# Reshaping a nanobody against a histidine kinase

A lone phenylalanine was the only aromatic residue in this largely helical site on a histidine kinase from an Alphaproteobacteria bacterium. The binder was a nanobody, numbered here sequentially along its chain. All structures and binding outcomes came from computational prediction, not measurement.

Target: MTKFLLSADNPKGWKLEDLLLQLQNDIVTKMARISADQRPEARIVFQNNIDIISMISECHRKAVESQKILESLGPSPGSTGAPRIGTDD

Starting nanobody: QVQLQESGGGLVQAGSSLRLACAATGSIFRVLQNGWYRQAPGKQRGMVAIIQSSDEIDYADSVKGRFTISRDNAKNTVYLQMNSLKPEDTATYYCHALVLYEVGKKYMAGLYWGQGTQVTVSS

Predicted complex (target, then binder):
Amino acid sequence: MTKFLLSADNPKGWKLEDLLLQLQNDIVTKMARISADQRPEARIVFQNNIDIISMISECHRKAVESQKILESLGPSPGSTGAPRIGTDD
Amino acid sequence: QVQLQESGGGLVQAGSSLRLACAATGSIFRVLQNGWYRQAPGKQRGMVAIIQSSDEIDYADSVKGRFTISRDNAKNTVYLQMNSLKPEDTATYYCHALVLYEVGKKYMAGLYWGQGTQVTVSS
Repeated sequence: MTKFLLSADNPKGWKLEDLLLQLQNDIVTKMARISADQRPEARIVFQNNIDIISMISECHRKAVESQKILESLGPSPGSTGAPRIGTDD
Repeated sequence: QVQLQESGGGLVQAGSSLRLACAATGSIFRVLQNGWYRQAPGKQRGMVAIIQSSDEIDYADSVKGRFTISRDNAKNTVYLQMNSLKPEDTATYYCHALVLYEVGKKYMAGLYWGQGTQVTVSS
């Protein structure tokens, strides 16, 4: 089982917007250990993680926007569920 | 931007209590994490207490049971209640906040530190 996202073929998968928030929270939790580390290498890693958190926030905003749009459109042709990103959610 | 201001430090005797406060001002979209760190002379800055946006809390072993972190979201203020203070707790205490703020159409993460407040515990 290599799929992560919720779909007709993976009904126990994650909603994209929820997975993104969970990933961001995990990163934030781990950053406490390096927040005060003054070594130059650790500061680079810390800044990379800050940048990653920022990028995930943008991914999340887009995922929420896409879900709102899909809800306003109704089901795709041939689908039997509420609209979601994918073939049948 | 965001500014953090600590208060409540001072000189006290062992066994005493102090309450530190950290007030945040500025434009904040969402707070991801607050915390308290401390640094004694000749040592690295180390974690004391962290509170996540989920209210999950973590303490350094050396302060567990004696210190309590809390947050008042209405005042944008984080507290550290320090009981049963020991000379080993002598340090400059820094608060920090990891936040999301909005710049144009993007959300950006940033980490902010206060200027520090001195806590000195005499035997």

The nanobody began with CDR1 on the target's Val28, CDR2 on Thr29 and Ala32, and its framework against Ser35 and Ala36. CDR3 stretched from the target's Phe46 to Glu58. Each variant was made from, and compared with, the best design so far, called the template.

## 1. M108R

The predicted interaction between the target and the M108R variant benefited, making it the template. In CDR3, arginine only grazed the target's Ser54, as methionine had. Framework Trp113 gained packing on the target's Ala36, but nothing at the replaced position explained the improvement.

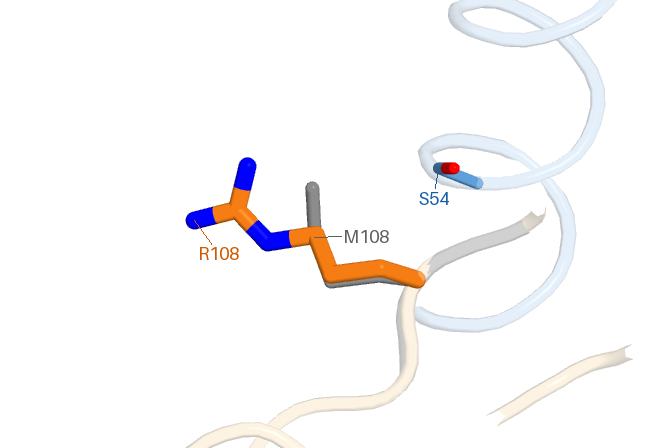
M108R beside the target's Ser54, with the old side chain gray, the new one orange and target residues blue. These views use one predicted model apiece and draw its polar contacts as dashes; a bond that most other predictions lack is treated as absent in the text.

## 2. Q52T

Predicted affinity following Q52T turned out lower, and the template stayed. The CDR2 glutamine had packed on the target's Thr29, whereas the shorter threonine merely brushed Val28 and Thr29. The binder's Glu56 gained a hydrogen bond to Thr29, apparently too little to offset this and the loss of Trp113's packing on the target's Ser35 and Ala36.

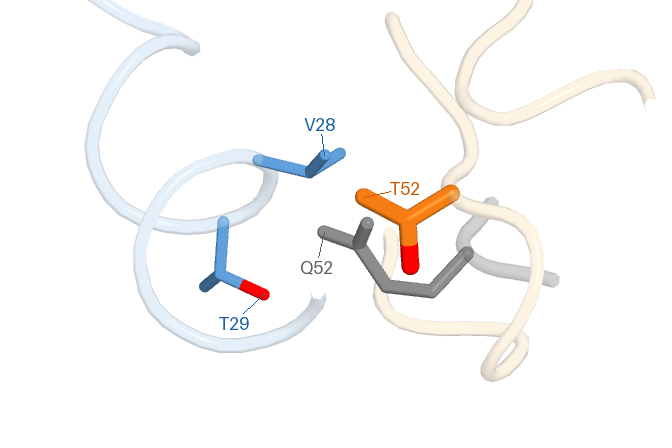
Q52T with the target's Val28 and Thr29.

## 3. L111M

L111M was evaluated for its predicted effect on binding, and the call was roughly neutral, so leucine remained. Methionine preserved this CDR3 position's packing on the target's Phe46 and also reached Ser35. The binder's Trp113 lost Ser35 and Ala36, so gain and loss may have cancelled.

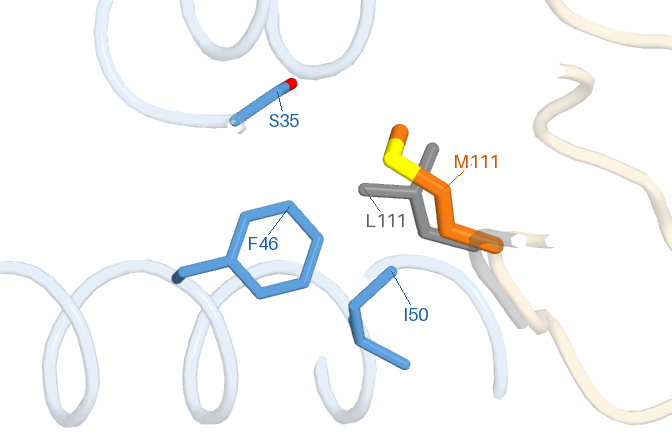
L111M with the target's Ser35, Phe46 and Ile50.

## 4. L98R, G110W and L111P

With L98R, G110W and L111P together, predicted binding went down sharply, and all were discarded. In CDR3, Leu98 had rested on the target's Val28 and Leu111 on Phe46, while Gly110 had no stable contact. The variant could not be placed reliably. A charge against a nonpolar surface, added bulk or proline's constrained backbone could each have been responsible.

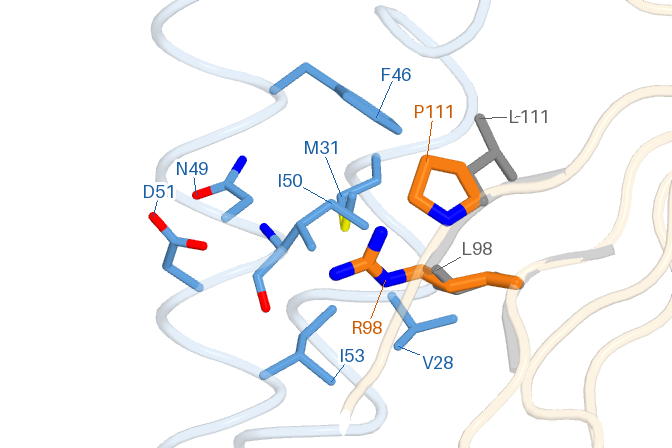
L98R and L111P laid onto the template's pose, near the target's Val28, Met31 and Phe46.

## 5. G110S and L111P

For the G110S and L111P variant, modelled binding deteriorated, leaving the template in place. Even with the binder's Leu98 intact, no dependable complex emerged. Replacing a flexible glycine and putting proline opposite the target's Phe46 may have distorted CDR3, though the two effects were not separated.

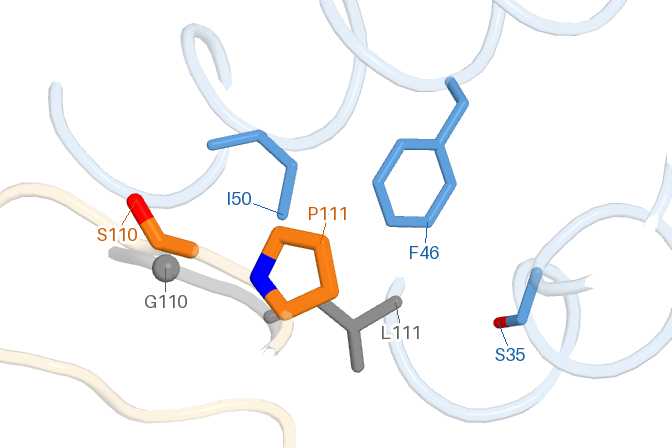
G110S and L111P laid onto the template's pose, near the target's Ser35, Phe46 and Ile50.

## 6. L98F

The computed interaction between the target and the L98F variant suffered, and leucine was kept. This single CDR3 replacement turned a design that packed on the target's Val28 into one with an uncertain placement. Since both side chains are hydrophobic, the ring's size or shape was the likely problem.

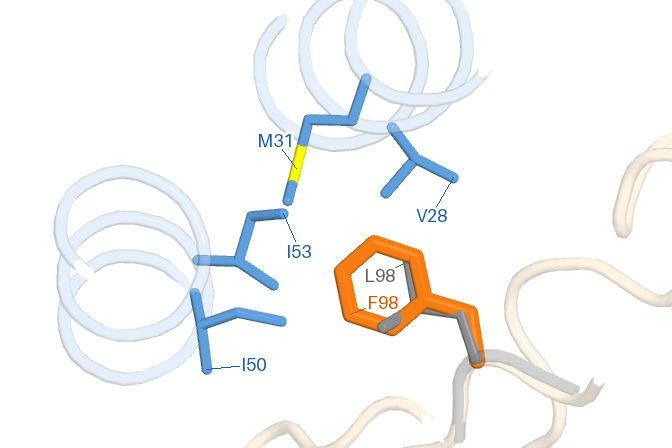
L98F with the target's Val28, Met31, Ile50 and Ile53.

## 7. I50F and Y107Q

Predicted affinity following I50F and Y107Q turned out lower, so neither was retained. In CDR2, phenylalanine sat on the target's Ala32 as isoleucine had. In CDR3, glutamine kept tyrosine's backbone hydrogen bond to the target's Glu58 but lost its packing on Ser57. The binder's Arg45, Gln52 and Trp113 also shed packing contacts, which probably outweighed a new hydrogen bond from its Tyr37 to the target's Ser35.

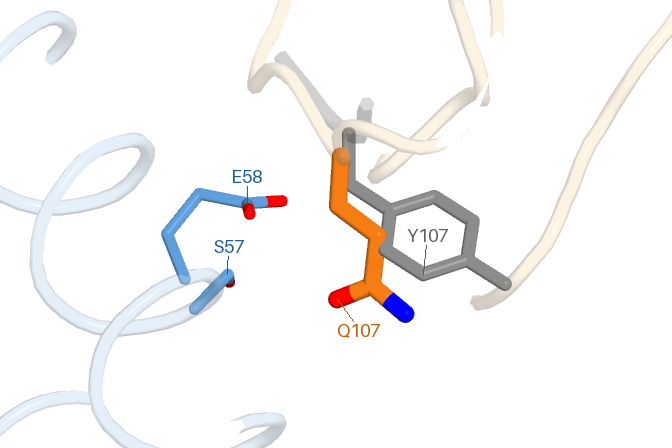
Y107Q with the target's Ser57 and Glu58.

## 8. E56T and Y107L

E56T and Y107L were evaluated together, and the predicted effect on binding was favorable, so both entered the template. Leucine retained tyrosine's contacts with the target's Ser57 and Glu58 and added packing on Arg61, whose aliphatic stem can suit a nonpolar partner. CDR2 position 56 had no consistent contact before or after. Leucine was thus the likelier contributor, although it was not tested alone.

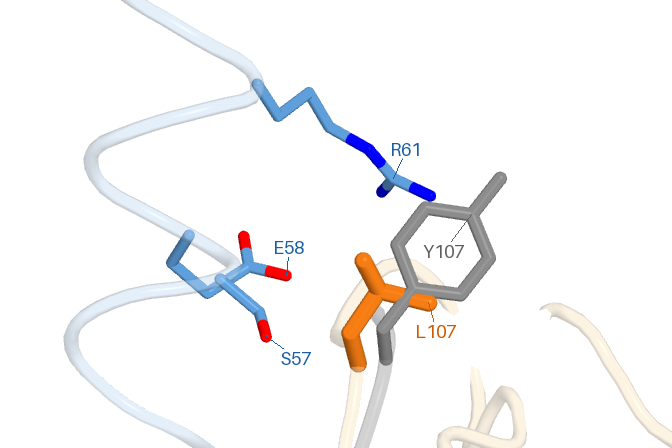
Y107L with the target's Ser57, Glu58 and Arg61.

## 9. L98K and L107D

With L98K and L107D, predicted binding fell steeply, and the template stood. These CDR3 leucines had packed on the target's Val28 and on Ser57 and Arg61, respectively; the variant had no trustworthy placement. Lysine may have been costly to bury, and aspartate may have been repelled by the target's Glu58.

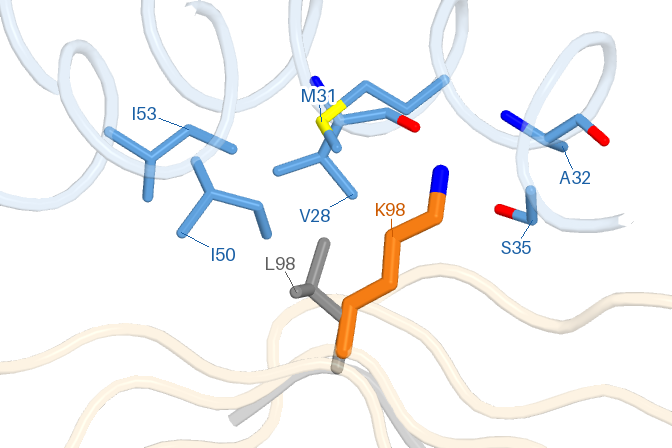
L98K laid onto the template's pose, near the target's Val28, Met31 and Ile53.

## 10. V31I

For the V31I variant, binding was predicted to deteriorate, and valine stayed. Neither side chain at this CDR1 position made a lasting contact with the target, so the contacts offered no explanation.

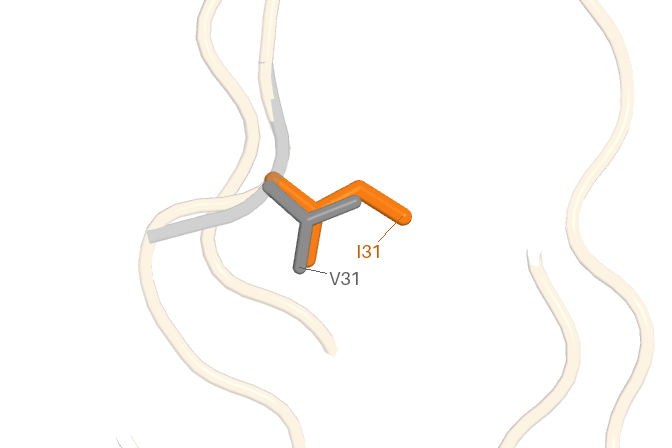
V31I, with no target residue close enough to be drawn.

## 11. Q52T and L107E

The modelled interaction between the target and the Q52T and L107E variant suffered, and both were dropped. Threonine exchanged glutamine's packing on the target's Thr29 for a hydrogen bond to Asn25. Glutamate still packed on the target's Ser57 and Arg61 and hydrogen-bonded to Ser57, but leucine's backbone bond to Glu58 was gone. The binder's Gln33 also lost its bond to the backbone of the target's Val28. These losses may have mattered more than several contacts gained elsewhere.

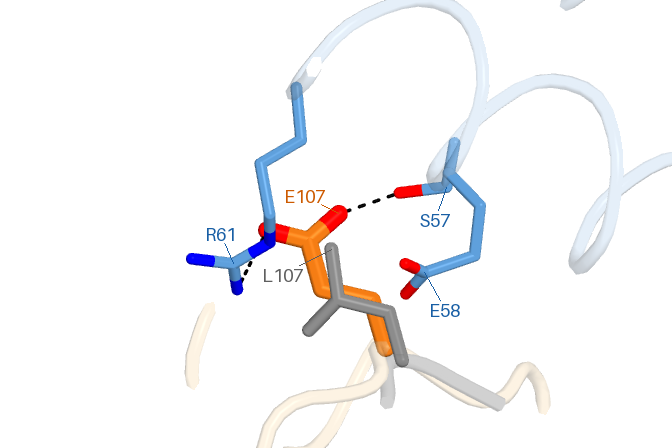
L107E with the target's Ser57, Glu58 and Arg61.

## 12. D58E, L98I and L111D

Predicted affinity following D58E, L98I and L111D turned out higher, and this variant became the template. In CDR2, the longer glutamate formed a salt bridge with the target's Arg33, where aspartate had made no regular contact. Isoleucine packed on the target's Met31, whereas leucine had used Val28, and Asp111 still lay against Phe46 despite its charge. The binder's Tyr37 also gained packing on the target's Ser35. No single replacement could be credited.

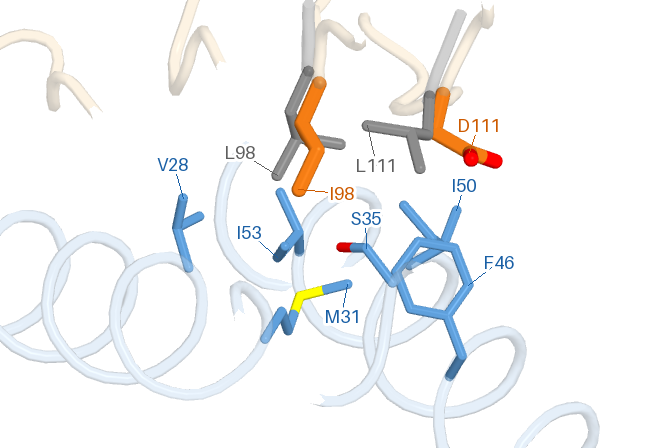
L98I and L111D with the target's Val28, Met31 and Phe46.

## 13. Q33W and L100Y

Q33W and L100Y were evaluated as a pair, and the prediction for binding was strongly unfavorable, so the template was unchanged. Gln33 in CDR1 had packed on the target's Val28, and Leu100 in CDR3 on Ser57. With two larger rings in their place, no convincing complex formed, perhaps because one or both crowded the helices.

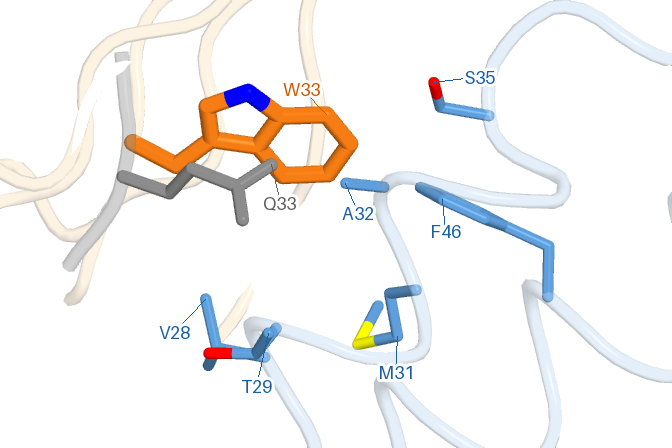
Q33W with the target's Val28, Thr29, Met31 and Ala32.

## 14. Q52T and S54L

With Q52T and S54L, predicted binding went up, and both were carried forward. Leucine packed on the target's Leu21, Gln22 and Asn25, giving CDR2 a foothold that serine had lacked. Threonine gave up glutamine's contact with the target's Thr29, but packed on Asn25 and Val28 and hydrogen-bonded to Asn25. The binder's Ile50 picked up Thr29, while its Glu58 lost the salt bridge. Because Q52T alone had been unfavorable on an earlier template, leucine probably supplied the gain or helped seat the threonine.

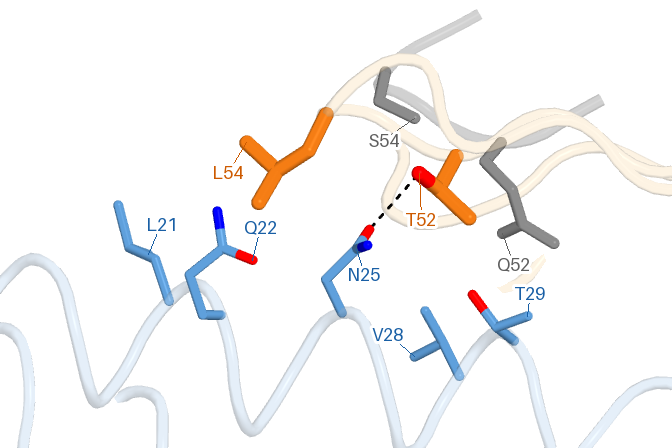
Q52T and S54L with the target's Leu21, Gln22, Asn25 and Val28.

## 15. E58L and L107H

For the E58L and L107H variant, predicted binding persisted about unchanged, and neither was adopted. Leucine packed on the target's Thr29 as glutamate had. Histidine kept the backbone bond to the target's Glu58 but lost the packing on Ser57 and Arg61. In CDR2, Thr56 gained the target's Thr29 and Leu54 lost Leu21. The lost packing was either dispensable or compensated.

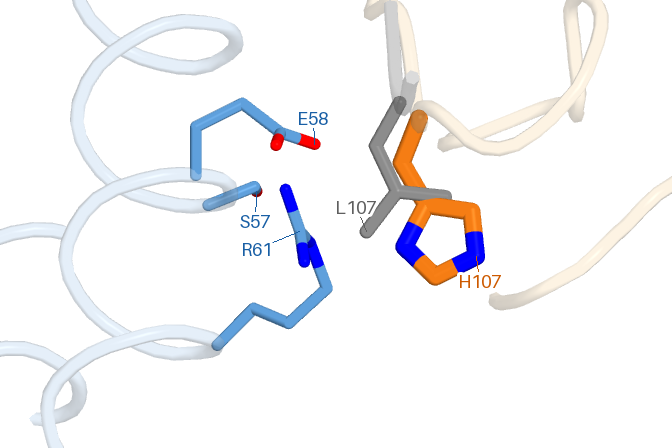
L107H with the target's Ser57, Glu58 and Arg61.

## 16. H96N and L100Q

The predicted interaction between the target and the H96N and L100Q variant suffered, and both CDR3 replacements were rejected. Histidine had skimmed the target's Ser35 and Phe46; asparagine skimmed only Ser35. Glutamine traded leucine's packing on the target's Ser57 for a hydrogen bond, perhaps a poor exchange given the cost of stripping water from an amide.

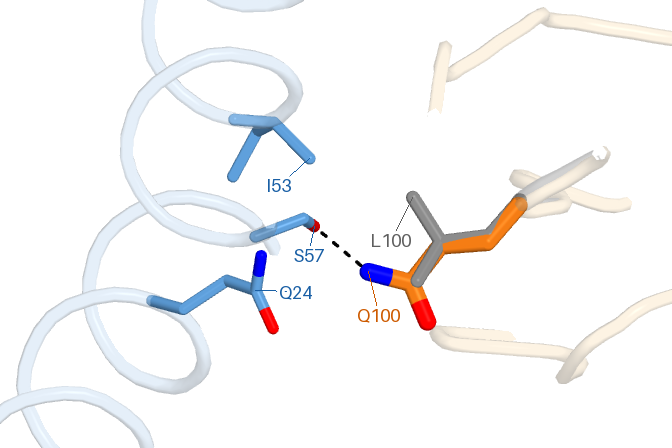
L100Q with the target's Gln24, Ile53 and Ser57.

## The final design

Variant 14 was the best overall, with a confidently modelled interface and far better predicted binding than the start. It carried Q52T, S54L, E56T, D58E, L98I, Y107L, M108R and L111D.

Final nanobody: QVQLQESGGGLVQAGSSLRLACAATGSIFRVLQNGWYRQAPGKQRGMVAIITSLDTIEYADSVKGRFTISRDNAKNTVYLQMNSLKPEDTATYYCHAIVLYEVGKKLRAGDYWGQGTQVTVSS

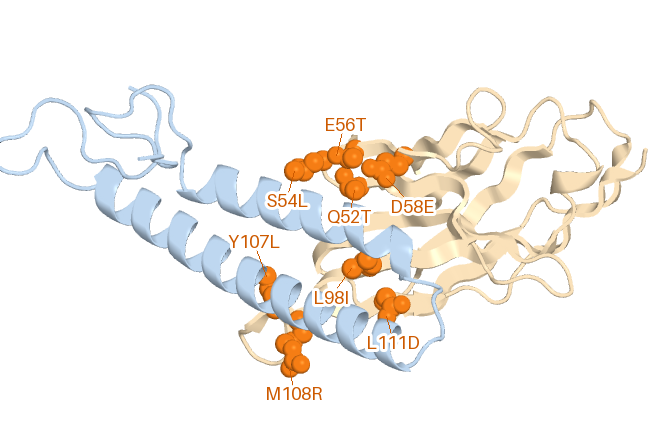
The final complex, with the target pale blue, the binder pale orange and side chains differing from the start as orange spheres.

## What the target wants

The predictions favored medium-sized aliphatic side chains at several binder positions: Leu54 on the target's Leu21, Gln22 and Asn25, Ile98 on Met31, Leu100 on Ser57, and Leu107 on Ser57 and Arg61. Position 107 was less strict, since histidine was tolerated alongside E58L. The binder's Thr52 and Thr56 supplied hydrogen bonds to the target's Asn25, though Thr52 was favored only with Leu54.

The binder's Leu32 and Gln33 covered the target's Val28, while framework Tyr37, Arg45 and Trp113 held the patch at Ser35 and Ala36. CDR3 added backbone hydrogen bonds to the target's Ser54, Glu58 and Arg61, and a salt bridge from its own Glu102 to Arg61. Opposite the target's Phe46, binder position 111 accepted leucine, methionine or aspartate.

The predictions argued against phenylalanine at binder position 98 and isoleucine at 31. On evidence from combined replacements only, they also disfavored positive charge at 98, acids at 107, large rings at 33 and 100, and changing Gly110 together with a proline at 111.